Mutating a minibinder against a DUF4164 domain-containing protein

The target is a DUF4164 domain-containing protein from Cyanophyceae, or possibly one domain of it.

Target sequence: MNQLRRQLANAVERIKILELDLEPDGRISEAFSALEEHMDSRFDQMDSRFDRIENRLERMEHQFNRLQGKMEVMLESITGLGDLPEDET

Starting binder: SLSPEETARRRRQLRDALAEAFDLIGQAADLEALEDPEASRQAREEAARSREEILRYLDEAARAS

In silico complex, binder last:
Amino acid sequence: MNQLRRQLANAVERIKILELDLEPDGRISEAFSALEEHMDSRFDQMDSRFDRIENRLERMEHQFNRLQGKMEVMLESITGLGDLPEDET
Amino acid sequence: SLSPEETARRRRQLRDALAEAFDLIGQAADLEALEDPEASRQAREEAARSREEILRYLDEAARAS
Repeated sequence: MNQLRRQLANAVERIKILELDLEPDGRISEAFSALEEHMDSRFDQMDSRFDRIENRLERMEHQFNRLQGKMEVMLESITGLGDLPEDET
Repeated sequence: SLSPEETARRRRQLRDALAEAFDLIGQAADLEALEDPEASRQAREEAARSREEILRYLDEAARAS
């Protein structure tokens, strides 16, 4: 995401520099400016969606770790209740 | 102030930079399609309109010179 965003910014900067040499009115750069603003908004929206996915994955990992811990306690109760120390785990 | 040869070289470089920019916008739309295909379609349509407008400006500039 950040690399693609940077590559686009570099290409746009080259367009601006090259246009100054050819057509100082800047019609191409001006037409591109609106598109560039919309792309920045789209990159921001995609970053927000990826952040939400990462947060969801972190919550799922936490829930999985908590479930795994409950299963380990249950297994200890089945295999060693009365015969094994409960704090061995 | 530019020679005809230098003007032609700059114009080719400008076309190459524009092609690169639109290719990168397409790659961004491909990533967006993974999560929101409709937004990706709208982004491609917007880019296509801008590309067509810019190409018209380039053609007008080339014929005026």

All structures and binding outcomes here are computed predictions, and none comes from an assay.

The first step puts valine in place of the binder's Leu14, which rests on the target's Ile15, Leu18 and Leu22, and tyrosine in place of Ala17, which meets the target's Arg14. The variant is dropped, as it is predicted to bind far worse than the starting design. It has no reliable modelled pose, and neither mutation can be blamed alone.

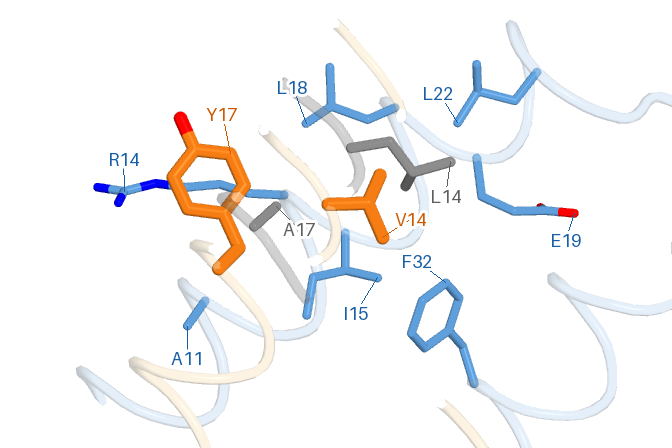
Valine in place of Leu14 and tyrosine in place of Ala17, with old side chains gray, new ones orange, and target residues, including Arg14, Ile15, Leu18 and Leu22, blue. Throughout, dashed lines are the polar contacts of just the one model drawn; the description keeps to bonds found in a majority of the models.

Step 2 puts leucine in place of Ala17, beside the target's Arg14, and methionine in place of Ile54, a second-helix residue lying against the target's Ile28, Ala31 and Phe32. In the prediction, this mutant looks like a setback. Leu17 adds the target's Ile15 and Met54 keeps the same partners, but packing on the target's Asp21 and Leu4 is lost elsewhere. The larger residue at 17 may nudge the first helix out of position.

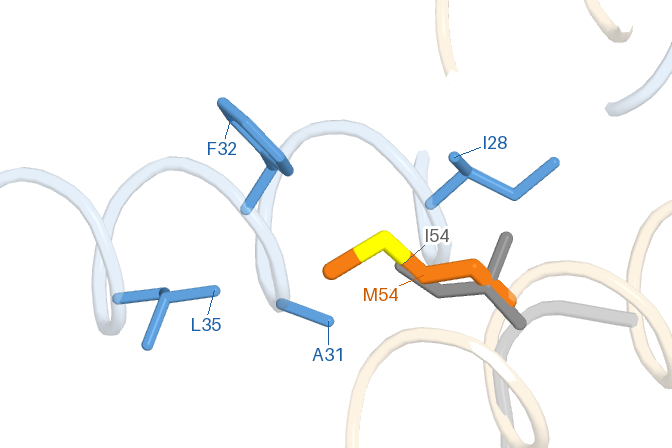
Methionine in place of Ile54, beside the target's Ile28, Ala31 and Phe32.

Step 3 puts methionine in place of Leu14, on the target's Ile15, Leu18 and Leu22, and tyrosine in place of Glu32, which forms a salt bridge with the target's Arg42 and touches its Met46. Predicted binding goes down. The new contacts are uncertain, although a neutral tyrosine cannot keep the salt bridge, which may contribute.

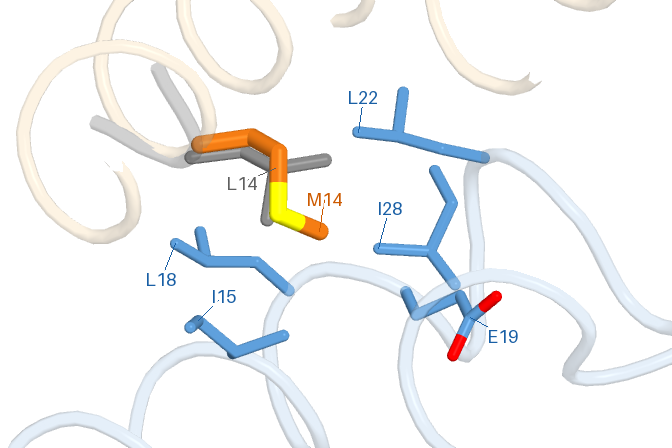
Methionine in place of Leu14, near the target's Ile15, Leu18 and Leu22.

Step 4 puts leucine in place of Arg10, which pairs with the target's Asp21 and leans on its Leu22, and phenylalanine in place of Ile54, on the target's Ile28, Ala31 and Phe32. Against the target, this form is predicted to perform far worse than the running best. No dependable pose emerges. A lost charge pair and an oversized ring are both plausible causes.

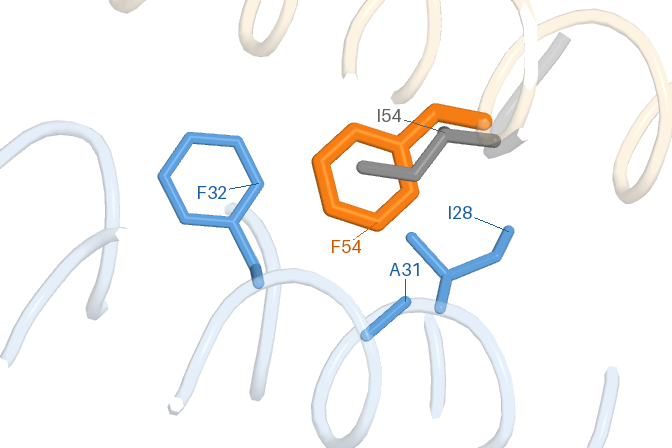
Phenylalanine in place of Ile54, laid onto the earlier pose by the target's Ile28, Ala31 and Phe32.

Step 5 puts isoleucine in place of Gln27, which touches the target's Leu4, and tyrosine in place of Ile54, on the patch around the target's Ala31. When these are introduced, the modelled complex is much weaker, and its geometry is uncertain. Both variants with a ring at 54 fare badly, which suggests limited room, though each carries another mutation.

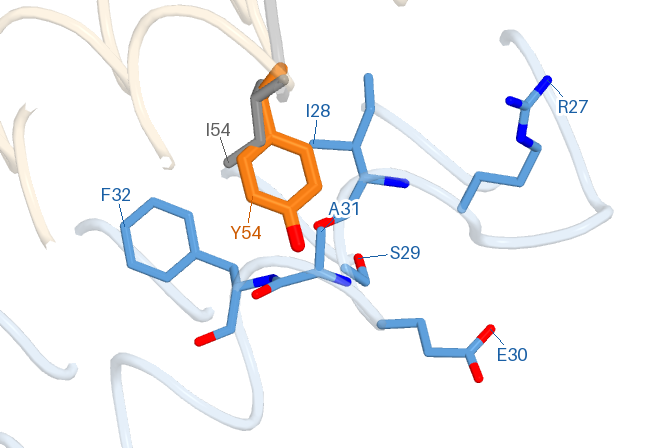
Tyrosine in place of Ile54, laid onto the earlier pose by the target's Ile28, Ala31 and Phe32.

Step 6 puts tryptophan in place of Leu14, among the target's Ile15, Leu18 and Leu22. Computed binding falls sharply, and the binder cannot be placed reliably. Tryptophan is hydrophobic, but its broad, rigid rings probably do not fit a site that accommodates leucine.

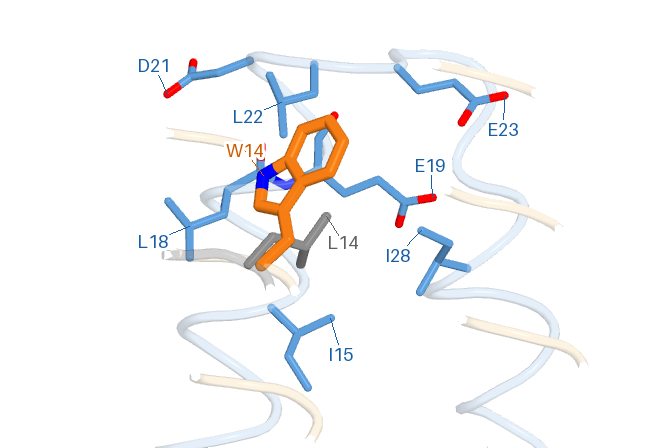
Tryptophan in place of Leu14, laid onto the earlier pose among the target's Ile15, Leu18 and Leu22.

Step 7 puts tyrosine in place of Ala47, which only grazes the target's Leu35. This variant is dropped, with far worse predicted binding. There is no trustworthy pose to explain why, but a lightly touching alanine need not have empty space beside it, and the ring may crowd its neighbours.

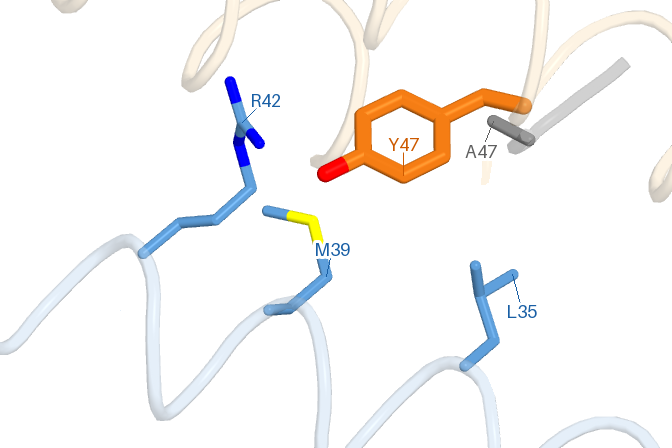
Tyrosine in place of Ala47, near the target's Leu35, Met39 and Arg42.

Step 8 puts tryptophan in place of both Leu14, on the target's Ile15, Leu18 and Leu22, and Tyr57, on the target's Arg27 and Ile28. As modelled, the mutant looks like a large setback, and its pose is unresolved. Trp14 was enough for such a loss in step 6, so little can be learned about Trp57.

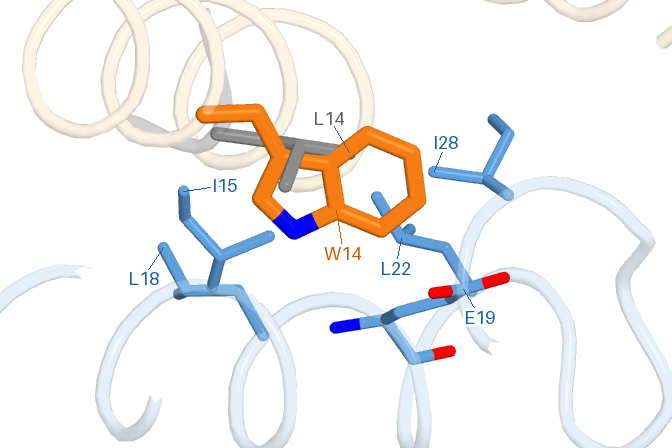
Tryptophan in place of Leu14, near the target's Ile15, Leu18, Leu22 and Ile28.

Step 9, still made from the starting design, puts leucine in place of Glu35, which lies against the target's Arg49 at the end of the binder's first helix. Predicted binding goes up, and this becomes the running best. Leucine keeps that contact and also reaches the target's Met46 and Phe50. It probably covers a nonpolar surface that a charged glutamate suits poorly.

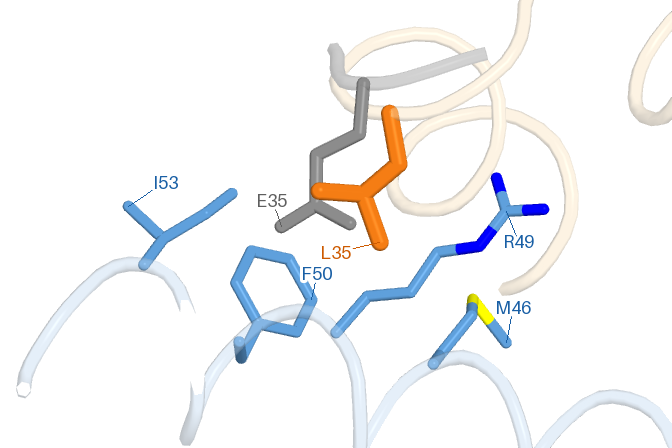
Leucine in place of Glu35, beside the target's Met46, Arg49 and Phe50.

Step 10 puts methionine in place of Ile54, now touching the target's Ile28 and Phe32, and arginine in place of Ala61, which scarcely reaches the target's Glu23. This form is predicted to perform better than the running best, and both mutations are carried forward. Met54 retains only the Phe32 contact, while Arg61 and the binder's Arg11 both form salt bridges with the target's Glu23. These charge pairs may outweigh the contacts that the second helix loses with the target's Leu35 and Arg42, though this step cannot separate the two mutations.

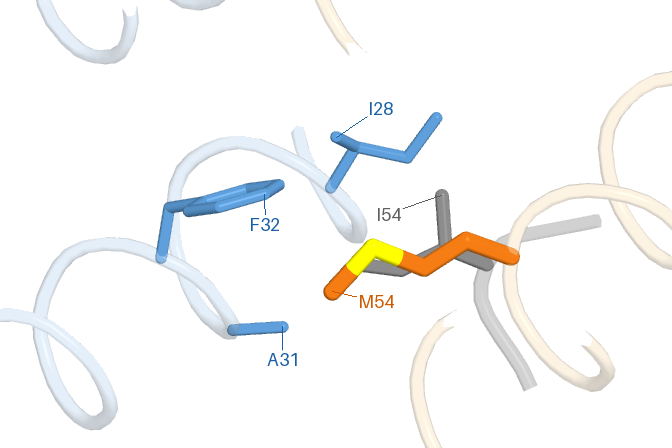
Methionine in place of Ile54, facing the target's Ile28, Ala31 and Phe32.

Step 11 puts valine in place of the binder's Leu18, which contacts the target's Ile15, Ile28 and Phe32. When valine is introduced, the predicted complex is tighter, and the mutation is kept. Val18 gives up only Ile28, which the binder's Met54 now touches, and the binder's Leu14 gains the target's Glu19. The shorter side chain may let its neighbours settle closer.

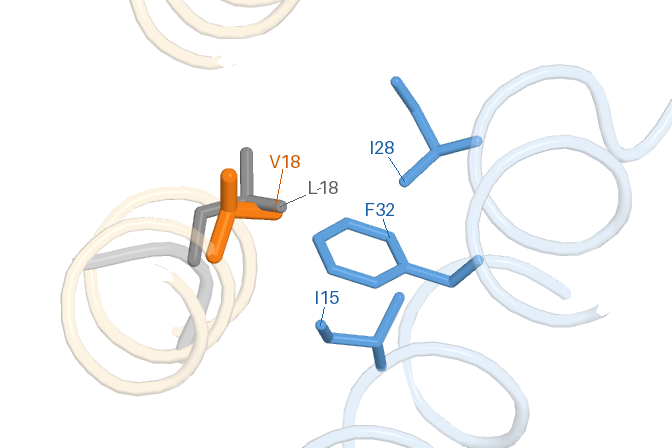
Valine in place of Leu18, beside the target's Ile15, Ile28 and Phe32.

Step 12 puts leucine in place of both Ala21, which faces the target's Phe32, and Glu32, the partner of the target's Arg42 and Met46. Expected binding drops steeply. Leu21 adds the target's Leu8 and Ile15, but the binder's Ile25 loses that same Leu8, and the contacts gained in step 11 disappear. Leu32 stays on Met46 without the salt bridge. Wedging at 21, the missing charge at 32, or both could be responsible.

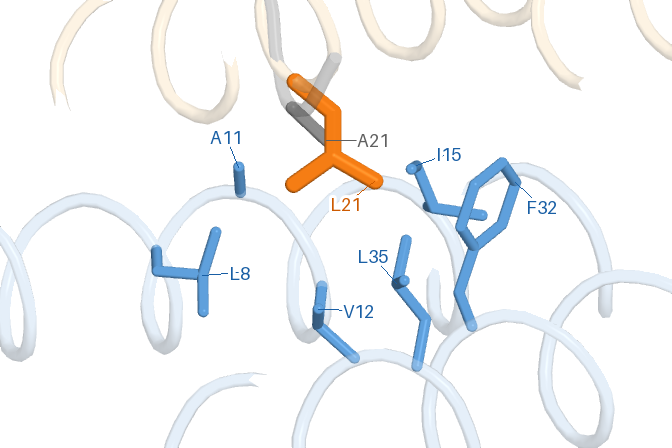
Leucine in place of Ala21, among the target's Leu8, Ile15 and Phe32.

Step 13 puts valine in place of Phe22, which spans the target's Phe32 and Leu35. The variant is predicted to bind far worse and is dropped. Valine still touches Phe32 but falls short of Leu35. The large ring probably fills hydrophobic space that valine leaves empty.

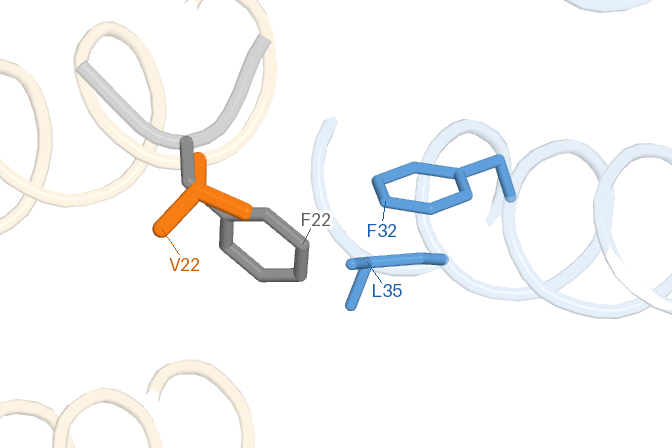
Valine in place of Phe22, by the target's Phe32 and Leu35.

Step 14 restores isoleucine in place of Met54, which sits on the target's Ile28 and Phe32. In the prediction, this mutant looks like a wash, so methionine stays. Isoleucine touches only Phe32. Since the reversal makes little difference, Arg61 probably supplied the gain in step 10.

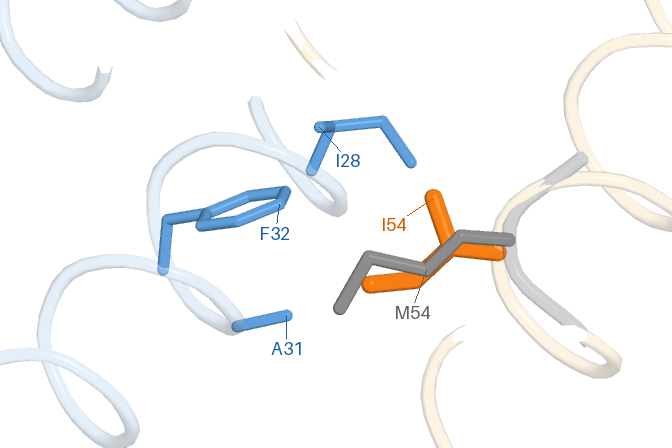
Isoleucine in place of Met54, by the target's Ile28, Ala31 and Phe32.

Step 15 puts phenylalanine in place of Arg11, which touches the target's Leu22 and pairs with its Glu23, and threonine in place of the loop residue Asp36, which pairs with the target's Arg49. Predicted binding goes far down. The new side chains still touch Leu22 and Arg49, but both salt bridges vanish, as does a backbone hydrogen bond between the binder's Leu35 and the target's Arg49. Packing alone apparently cannot replace charge pairing at one or both sites.

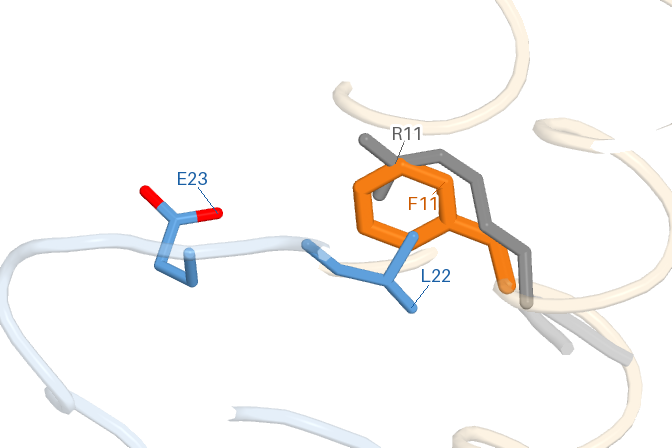
Phenylalanine in place of Arg11, beside the target's Leu22 and Glu23.

Step 16 puts leucine in place of Met54, on the target's Ile28 and Phe32. This form is computed to perform on a par with the running best and is not adopted. Leucine keeps both contacts and adds the target's Ala31. The site seems to accept medium-sized nonpolar side chains about equally.

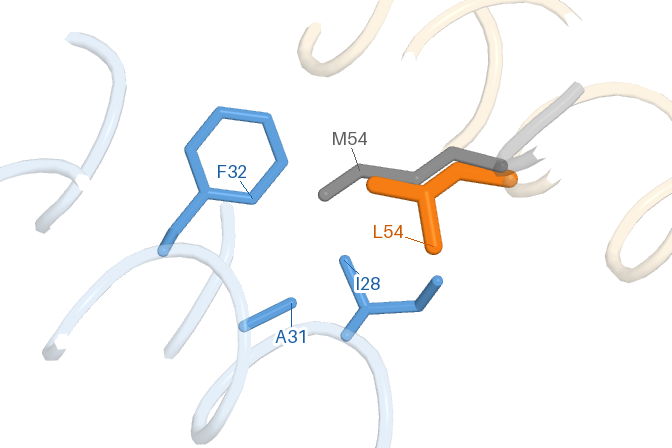
Leucine in place of Met54, by the target's Ile28, Ala31 and Phe32.

Step 17 puts valine in place of Leu58, which just brushes the target's Ile28. When it is introduced, the predicted complex is about as tight as before, and leucine stays. Valine makes the same marginal contact, so the position likely contributes little directly.

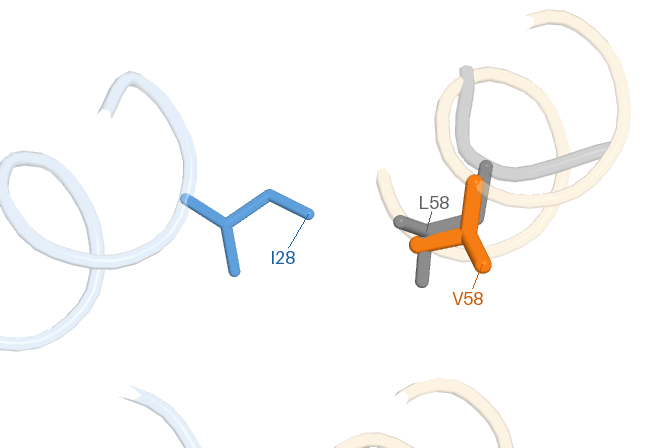
Valine in place of Leu58, near the target's Ile28.

Step 18 puts phenylalanine in place of the binder's Leu35, on the target's Met46, Arg49 and Phe50, and aspartate in place of Glu46, which now has no lasting contact with the target. Predicted binding stays put, and neither mutation is kept. Asp46 also stays unengaged. Phe35 holds Arg49 and reaches the target's Ile53, giving up Met46, Phe50 and the backbone hydrogen bond, in what may be an even trade.

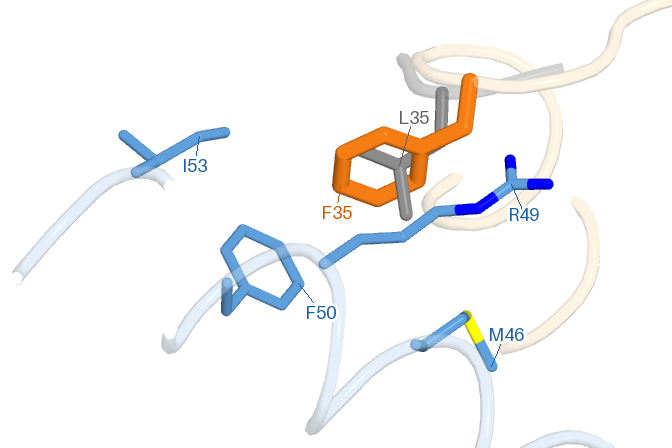
Phenylalanine in place of Leu35, near the target's Met46, Arg49, Phe50 and Ile53.

Step 19 puts lysine in place of Gln13, which lies on the target's Leu18. The variant brings no predicted gain or loss and is set aside. Lysine makes the same contact, presumably because either side chain can offer its carbon stem to the leucine.

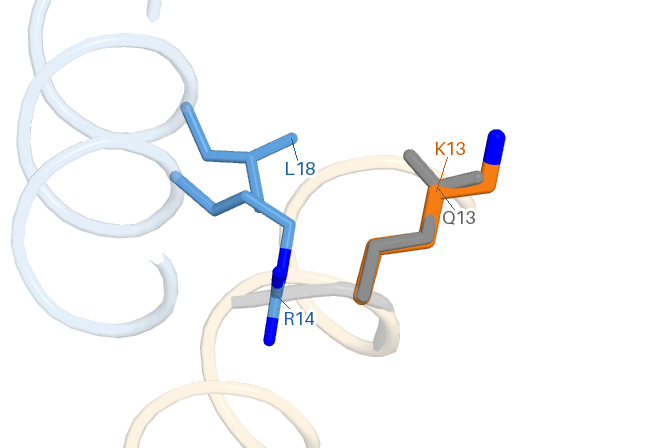
Lysine in place of Gln13, near the target's Arg14 and Leu18.

The best design overall is the one from step 11, predicted to bind far better than the start and with a confidently modelled interface. It has valine in place of Leu18, leucine in place of Glu35, methionine in place of Ile54 and arginine in place of Ala61.

Final binder: SLSPEETARRRRQLRDAVAEAFDLIGQAADLEALLDPEASRQAREEAARSREEMLRYLDERARAS

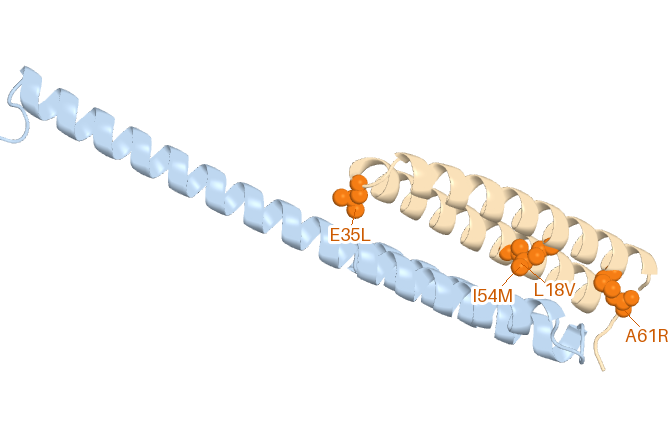
The whole final complex, with the target pale blue, the binder pale orange and the side chains that differ from the start as orange spheres.

For this target, the predictions favor a long, closely fitted nonpolar face on the binder's first helix. It has leucine at 14, the smaller valine at 18, alanine at 21 and phenylalanine at 22 around the target's Ile15 and Phe32. The binder's Leu24 and Ile25, never varied, continue this face over the target's Leu8, and leucine or perhaps phenylalanine at 35 extends it to the surface around the target's Arg49. On the second helix, methionine, isoleucine and leucine serve about equally at 54.

Around that face the predictions favor complementary charges: binder arginines at 10, 11 and 61 for the target's Asp21 and Glu23, and acidic residues at 20, 32 and 36 for its Arg14, Arg42 and Arg49. They argue against tryptophan at 14, tyrosine at 47 and valine at 22. With less certainty, because those mutations came in pairs, they also disfavor rings at 54, larger residues at 17 and 21, and trading salt bridges for uncharged contacts.